Biochemist: A glutamate on one of the target's strands sits between an arginine and histidines from the binder. The target is a bacterial histidine kinase: MIDFIARNFQDNHLAGLLIGKYYRAKELGLELIFDPACFVDRLPTALSHNEWISIVGNLLDNAYNASLRQPQGSKQIECLINSDGQEVIIEIADQGCGIDEALRDRIFERGVTSSASKDHGIGLWLVRSYVEQAGGSIVVENNIPFGTIFTLYIPLTRDEHHG

The starting minibinder is: MTEEELEKYRSGERLIRHTEKLLGFFLSGELTQAETRAHAEELKRNHPFHPDYVDAFKARVDRLAQ

Here is the predicted structure of the unmutated complex.
């Protein structure tokens, strides 16, 4: 696993975060699975390294918490982080407790929690704030057979063009 | 590329990944044909740019189930 992360993520701060989160998942009885297509040469310049750490770290923590609240679900969290030279795509999928459809538009609001949230409703708010700062977007979808998928599109620069 | 064209492209890429995962659960026996079709209907609602793709996927599942 460490060799995979080191080969496919050229930024040392991101690689260090992912290694740490991989072992943190194991401590929690979870498994962080990296998609074979994971690859990032360089990070978008619109965000600092600390802001990148916050995005990825908060998404993974959210997935871990959701998985721990679903005792019958898979303990696997799937992570795809890929750059195609125009944008970075982040997809994090869990088979946790899921998000009530009525709350889906509110999960990024500061202080919004569906229960006794461990992050006090701040982690996803920060994610949205940084994604918007970078000119990116967020999509939330139901996972199969249950759980949640977060997909983020973050351009390398704010004037990205896609053909 | 317009915002609509970009969303259509991105939605299509997500849909392909989701249907590949859904097919895997069907083929492994973790989901029945009926459960697989129900998930496909949800995907169709959430991916309105690609209704024909989802209908073709459901037809494939039906053929594989016989």
């Amino acid at each position: 696993m460490i060799d995979f992360i080191a080969r496919n993520f050229q930024d040392n701060h991101l690689a260090g975060l992912l290694i740490g989160k991989y072992y943190r998942a194991k401590e929690l009885g979870l498994e962080l699975i990296f998609d074979p297509a994971c690859f990032v040469d360089r990070l978008p310049t619109a965000l600092s390294h600390n802001e990148w750490i916050s995005i990825v770290g908060n998404l993974l923590d959210n997935a871990y918490n959701a998985s721990l609240r679903q005792p019958q679900g898979s303990k696997q969290i799937e992570c795809l982080i890929n750059s195609d030279g125009q944008e970075v795509i982040i997809e994090i999928a869990d088979q946790g407790c899921g998000i009530d459809e009525a709350l889906r538009d509110r999960i990024f609001e500061r202080g919004v929690t569906s229960s006794a949230s461990k992050d006090h409703g701040i982690g996803l708010w920060l994610v949205r704030s940084y994604v918007e700062q970078a000119g990116g977007s967020i999509v939330v979808e139901n996972n199969i057979p249950f759980g949640t998928i977060f997909t983020l599109y973050i351009p390398l620069t704010r004037d990205e063009h896609h053909g | 590329m317009t915002e609509e064209e970009l969303e259509k492209y991105r939605s299509g890429e997500r849909l392909i990944r989701h249907t590949e995962k859904l097919l895997g659960f069907f083929l492994s026996g973790e989901l029945t044909q009926a459960e697989t079709r129900a998930h496909a209907e949800e995907l169709k609602r959430n991916h309105p740019f690609h209704p024909d793709y989802v209908d073709a996927f459901k037809a494939r599942v039906d053929r594989l189930a016989q």

How do they meet?

Structural biologist: That glutamate is E141. The binder's first helix lies across the target's strands, facing E78, E87, E91 and E141, and both its helices touch the target loop carrying I144 and P145. All structures and binding effects here are computed, not measured.

Biochemist: M1F+R10N+E42I in the binder: keep or toss, binding-wise?

Structural biologist: Toss; predicted binding is far worse. In the first helix, R10 pairs with target E87 and rests on Y153. In the second, E42 hydrogen-bonds to target N142, while M1 has no steady partner. The variant has no reliable pose, so blame cannot be assigned.

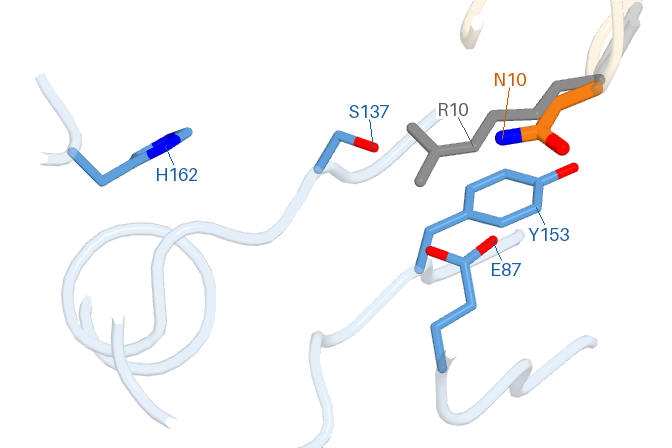
R10N near target E87 and Y153, with the old side chain gray, the new one orange and target residues blue. In every panel, a dashed line is a polar contact in that particular model; some don't hold up in repeat predictions, and the text doesn't count them.

Biochemist: Would the binder bind better or worse after R10Y+L22I?

Structural biologist: Far worse, the prediction says, with no dependable placement. Tyrosine cannot form R10's salt bridge, and branched isoleucine may fit target I144 differently from L22, in the first helix. Either could matter.

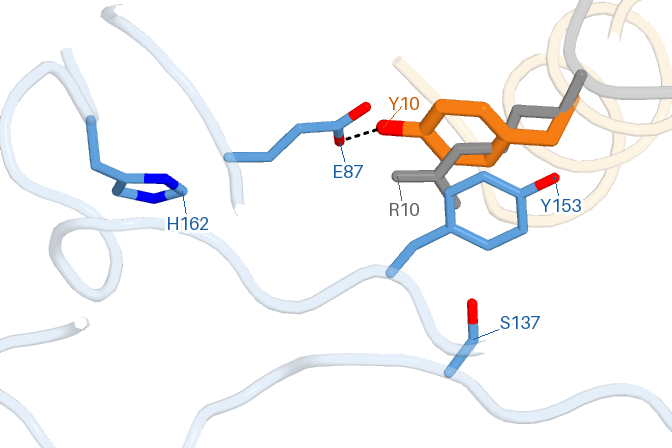
R10Y near target E87 and Y153.

Biochemist: Does R10V+R17F favour binding or disfavour it?

Structural biologist: It strongly disfavours predicted binding, and the pose is uncertain. R17, further along the first helix, pairs with target D35 and E91. Both replacements remove positive charge facing acidic residues, a plausible cause.

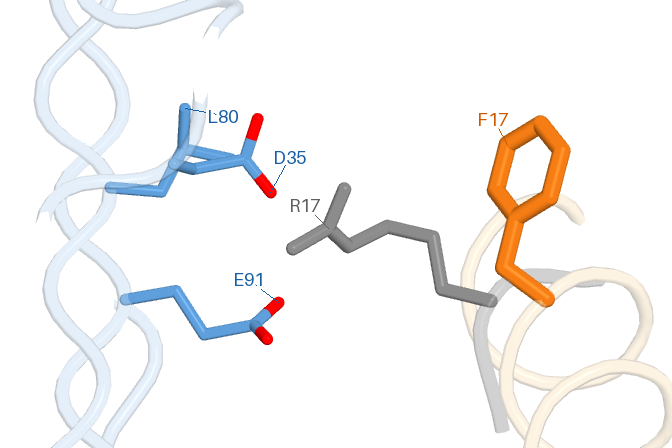
R17F laid onto the earlier pose, near target D35, L80 and E91.

Biochemist: Does R10H improve binding to the target?

Structural biologist: Yes, as modelled, making it the best design so far. Histidine trades the salt bridge to target E87 for a hydrogen bond and still lies against Y153. A full charge seems unnecessary here, though the contacts don't explain the gain.

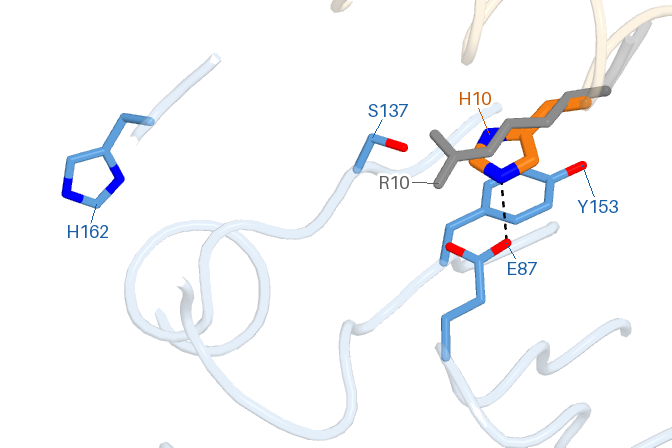
R10H near target E87 and Y153.

Biochemist: Weaker or stronger: that binder with L22K?

Structural biologist: Much weaker, by prediction, with no convincing pose. L22 packs against target I144, and putting a charge against that hydrophobic side chain is probably costly.

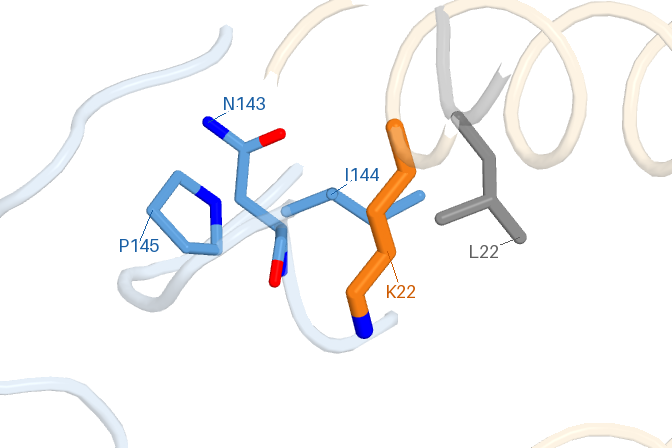
L22K laid onto the earlier pose, near target I144 and P145.

Biochemist: F25Y: keep or toss?

Structural biologist: Either; predicted binding is about the same, so F25 stays. In the first helix, tyrosine preserves the packing on target I144 and P145 and adds a hydrogen bond to Q95. That bond may merely replace bonds to water.

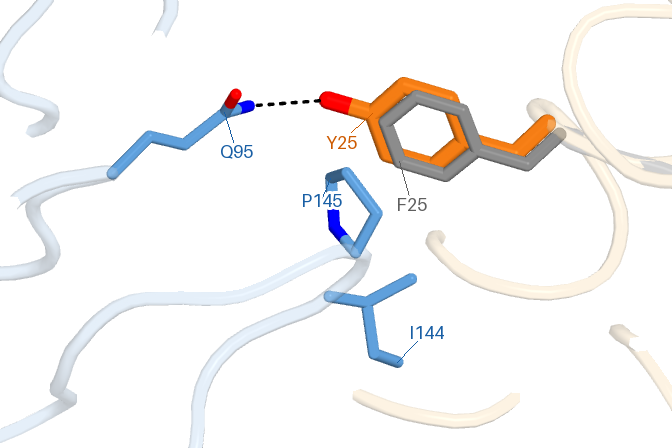
F25Y near target Q95, I144 and P145.

Biochemist: Better or worse after L22M+F25L+H47Y?

Structural biologist: Far worse, apparently, in the model. M22 and L25 still touch target I144, and Y47, in a binder loop, retains histidine's hydrogen bond to target E141. But L25 and binder H39 lose target P145, and binder E42 loses N142. The hold on that loop may loosen, though no mutation is isolated.

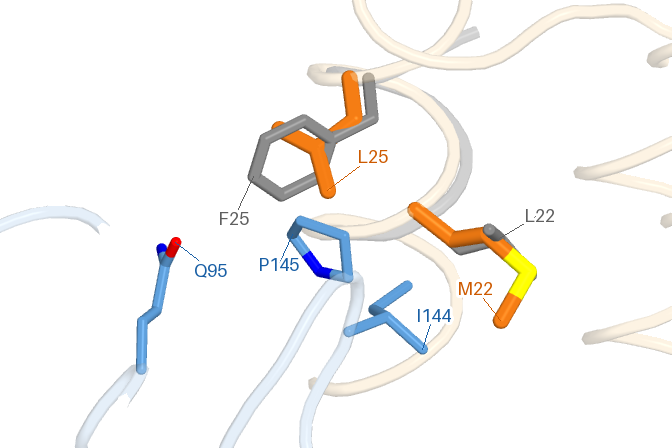
F25L and L22M near target Q95, I144 and P145.

Biochemist: Does H10R+H18R+F25L favour binding or disfavour it?

Structural biologist: It favours predicted binding and becomes the best design so far. In the first helix, H18's hydrogen bond to target E141 gives way to arginine salt bridges with E91 and E141, while contact with I149 persists. R10 regains its bridge to target E87 and hydrogen-bonds to S137. L25 keeps only I144. Elsewhere, binder R17 and L43 gain packing on target L80 and I144, while binder K21 loses its bond to N143 and E42 its packing on N142. R18's charge pairing is an attractive explanation, but the mutations share the credit.

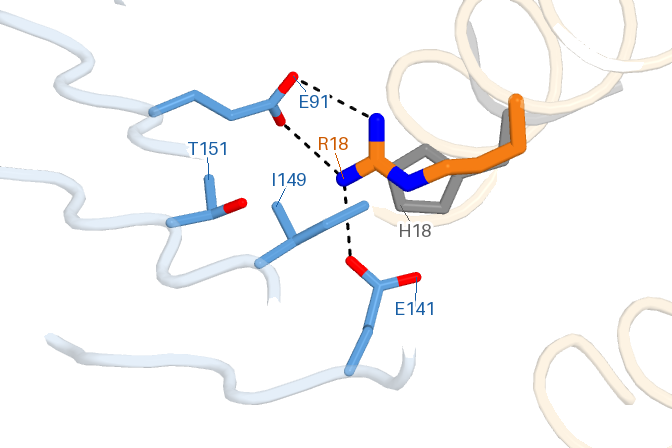
H18R near target E91, E141 and I149.

Biochemist: Does R14Q improve binding?

Structural biologist: No, it makes predicted binding far worse and leaves no trustworthy pose. From the first helix, R14 lies across target V139 and T151, pairs with E141 and hydrogen-bonds to Y153. Shorter, neutral glutamine probably cannot combine those jobs.

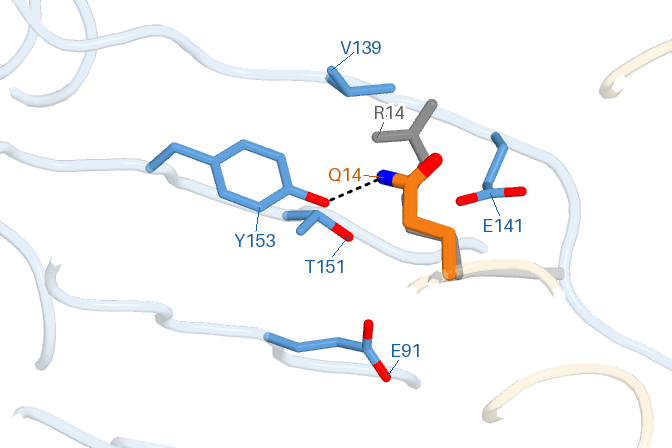
R14Q near target V139, E141, T151 and Y153.

Biochemist: Weaker or stronger with R18K+K21I+E42D?

Structural biologist: Much weaker in the prediction, which settles on no pose. Lysine keeps R18's charge but lacks its broad hydrogen-bonding tip, isoleucine removes K21's salt bridge to target E78, and aspartate may fall short of target N142. Their effects cannot be separated.

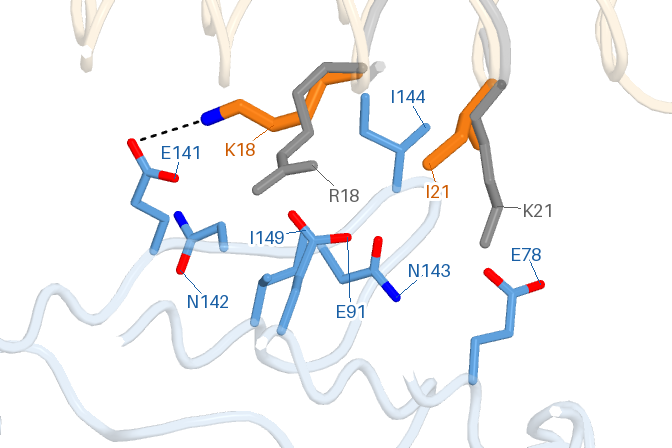
R18K and K21I near target E78, E91 and E141.

Biochemist: I16Q+L27K: keep or toss?

Structural biologist: Keep; predicted binding improves, and this is now the best design so far. Neither first-helix position touches the target steadily, before or after, so contacts don't explain it. Polar side chains may simply suit those parts of the binder.

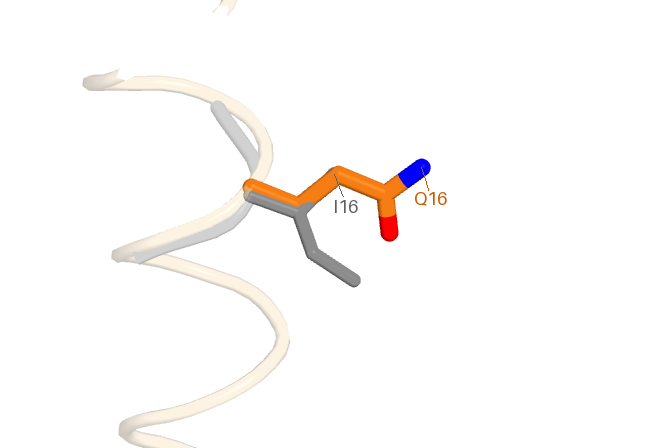
I16Q, with no target residue close enough to draw.

Biochemist: Would binding be better or worse after R10W+R17Q+H39W?

Structural biologist: Worse, as computed, and the binder shifts. W10 leaves target E87 and Y153 for L80, N82 and I89. Q17 gives up target L80 and E91 and only grazes E78. W39, in the second helix, extends histidine's packing on the target loop to N142 and N143. The binder's N-terminal end gains contacts, but R14 loses target V139, E141 and T151. The new contacts seemingly fail to repay those losses.

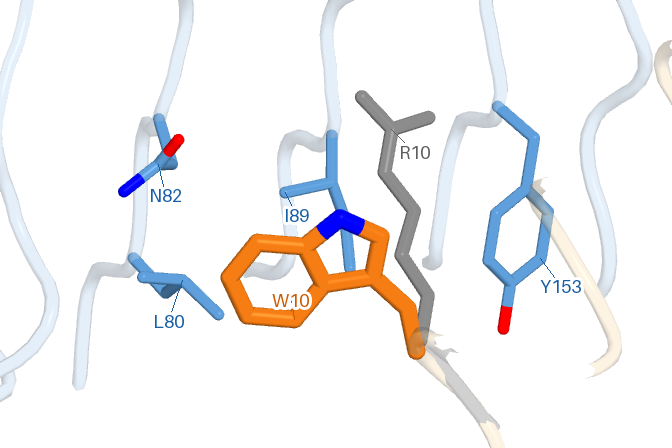
R10W, with the old binder laid onto the new pose, near target L80, N82 and I89.

Biochemist: Does R10Y+R14Y favour binding or disfavour it?

Structural biologist: The model strongly disfavours it and cannot place the binder reliably. Neither ring can replace the salt bridges to target E87 and E141. Losing R14 might suffice, given R14Q.

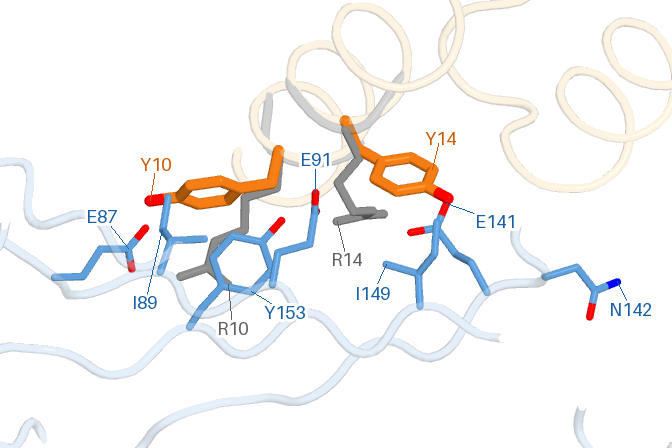
R14Y and R10Y laid onto the earlier pose, near target E87, E141 and Y153.

Biochemist: Does H39F improve binding?

Structural biologist: No, it is predicted to be roughly neutral, so H39 stays. Both rings pack on target I144 and P145, suggesting that shape matters more here than histidine's polarity.

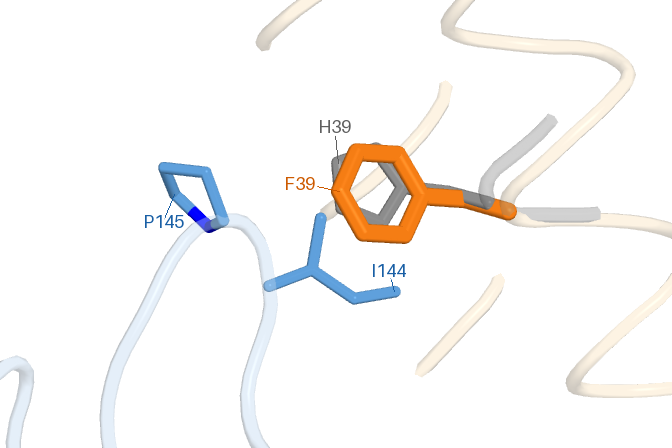
H39F near target I144 and P145.

Biochemist: Weaker or stronger with R14D+R17H+R18H?

Structural biologist: Far weaker, computationally, with no credible pose. The arginines pairing with target E91 and E141 all go, and aspartate brings negative charge toward that acidic patch. Repulsion and lost reach probably combine.

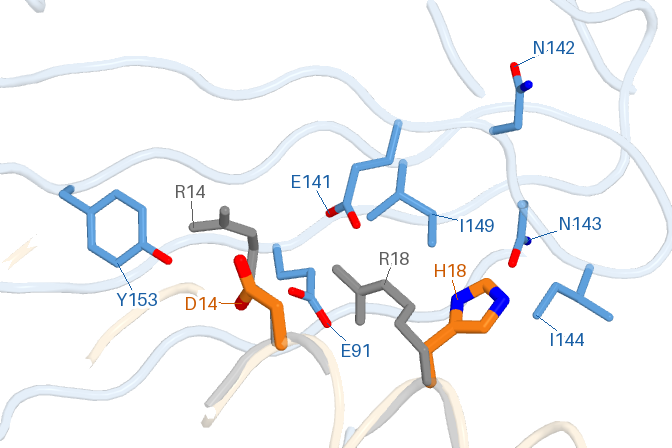
R14D and R18H laid onto the earlier pose, near target E91, E141 and Y153.

Biochemist: R17Y+L43F+H47K: keep or toss?

Structural biologist: Toss; expected binding falls sharply and the pose is undefined. Tyrosine cannot keep R17's salt bridge to target E91, phenylalanine may crowd target I144 from the second helix, and lysine may not reproduce H47's bond to target E141. Any could contribute.

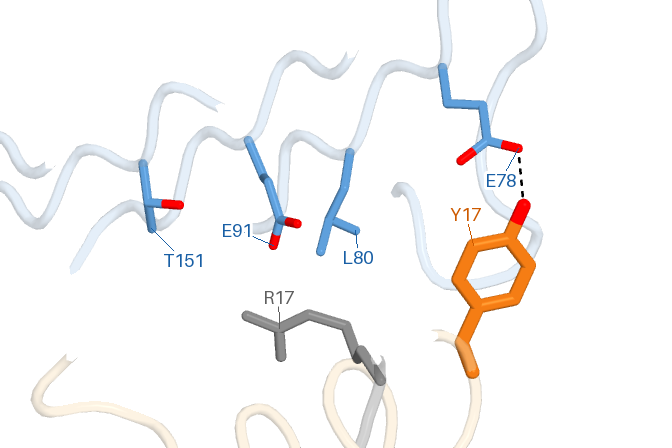
R17Y near target E78, L80 and E91.

Biochemist: Better or worse after E3G+R18Q+L25M?

Structural biologist: Worse, the model suggests. Q18 still touches target I149 and hydrogen-bonds to E141, but R18's salt bridges vanish. M25 adds target P145 to I144, and position 3 has no steady contact either way. Lost charge is a likely cost, though glycine could also destabilise the first helix.

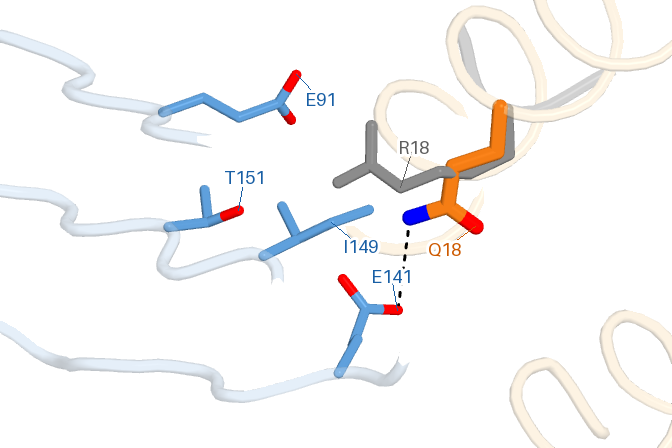
R18Q near target E91, E141 and I149.

Biochemist: Does R10P+R14F+L43M favour binding or disfavour it?

Structural biologist: It heavily disfavours predicted binding, and the binder moves. P10 packs around target E87 without arginine's salt bridge and may distort the helix. F14 lies on target I89, E91 and T151, abandoning V139, E141 and Y153. M43 and binder L22 lose target I144, and binder E42 loses N142. New contacts from binder S11 and R17 apparently cannot compensate.

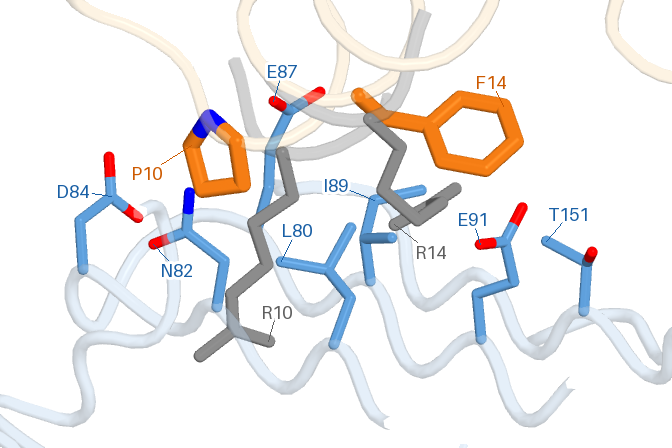
R14F and R10P, with the old binder laid onto the new pose, near target E87, I89, E91 and T151.

Biochemist: Does R18E improve binding?

Structural biologist: No, predicted binding becomes far worse. The salt bridges to target E91 and E141 disappear, and a negative charge now sits close to E141. With nothing else mutated, repulsion and lost pairing are the natural reading.

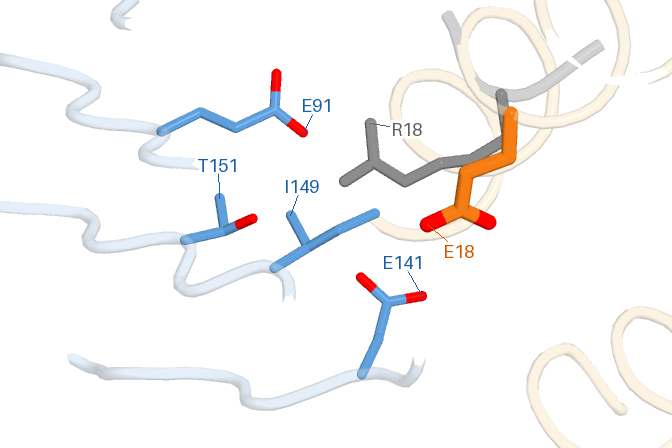
R18E near target E91, E141 and I149.

Biochemist: Which design is best overall?

Structural biologist: The one carrying I16Q+H18R+F25L+L27K relative to the start, with R10 restored. It is predicted to bind far better than the starting design, with a confidently modelled interface: MTEEELEKYRSGERLQRRTEKLLGLFKSGELTQAETRAHAEELKRNHPFHPDYVDAFKARVDRLAQ

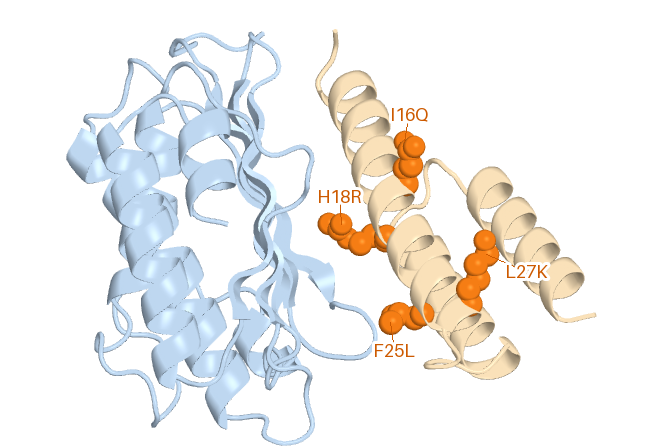
The final complex, with the target pale blue, the binder pale orange and side chains that differ from the start as orange spheres.

Biochemist: What does this target want from a binder?

Structural biologist: The predictions favour long, positive side chains over its acidic strands. Binder R14 has the clearest support, pairing with target E141 while covering V139 and T151. R18 bridges target E91 and E141, and R17 and K21 meet E91 and E78, though neither of those two is mutated alone. Position 10 accepts arginine or histidine, each bonding to target E87 while resting on Y153.

At the target's I144 loop, they favour hydrophobic packing from binder L22, L25 and L43, plus a ring at 39, either histidine or phenylalanine. Binder E42 and H47 supply hydrogen bonds to target N142 and E141, and polar residues at 16 and 27 help as a pair. The predictions argue against replacing R14, putting an acid at 18 or lysine at 22, and accepting new contacts that pull the binder away from E141.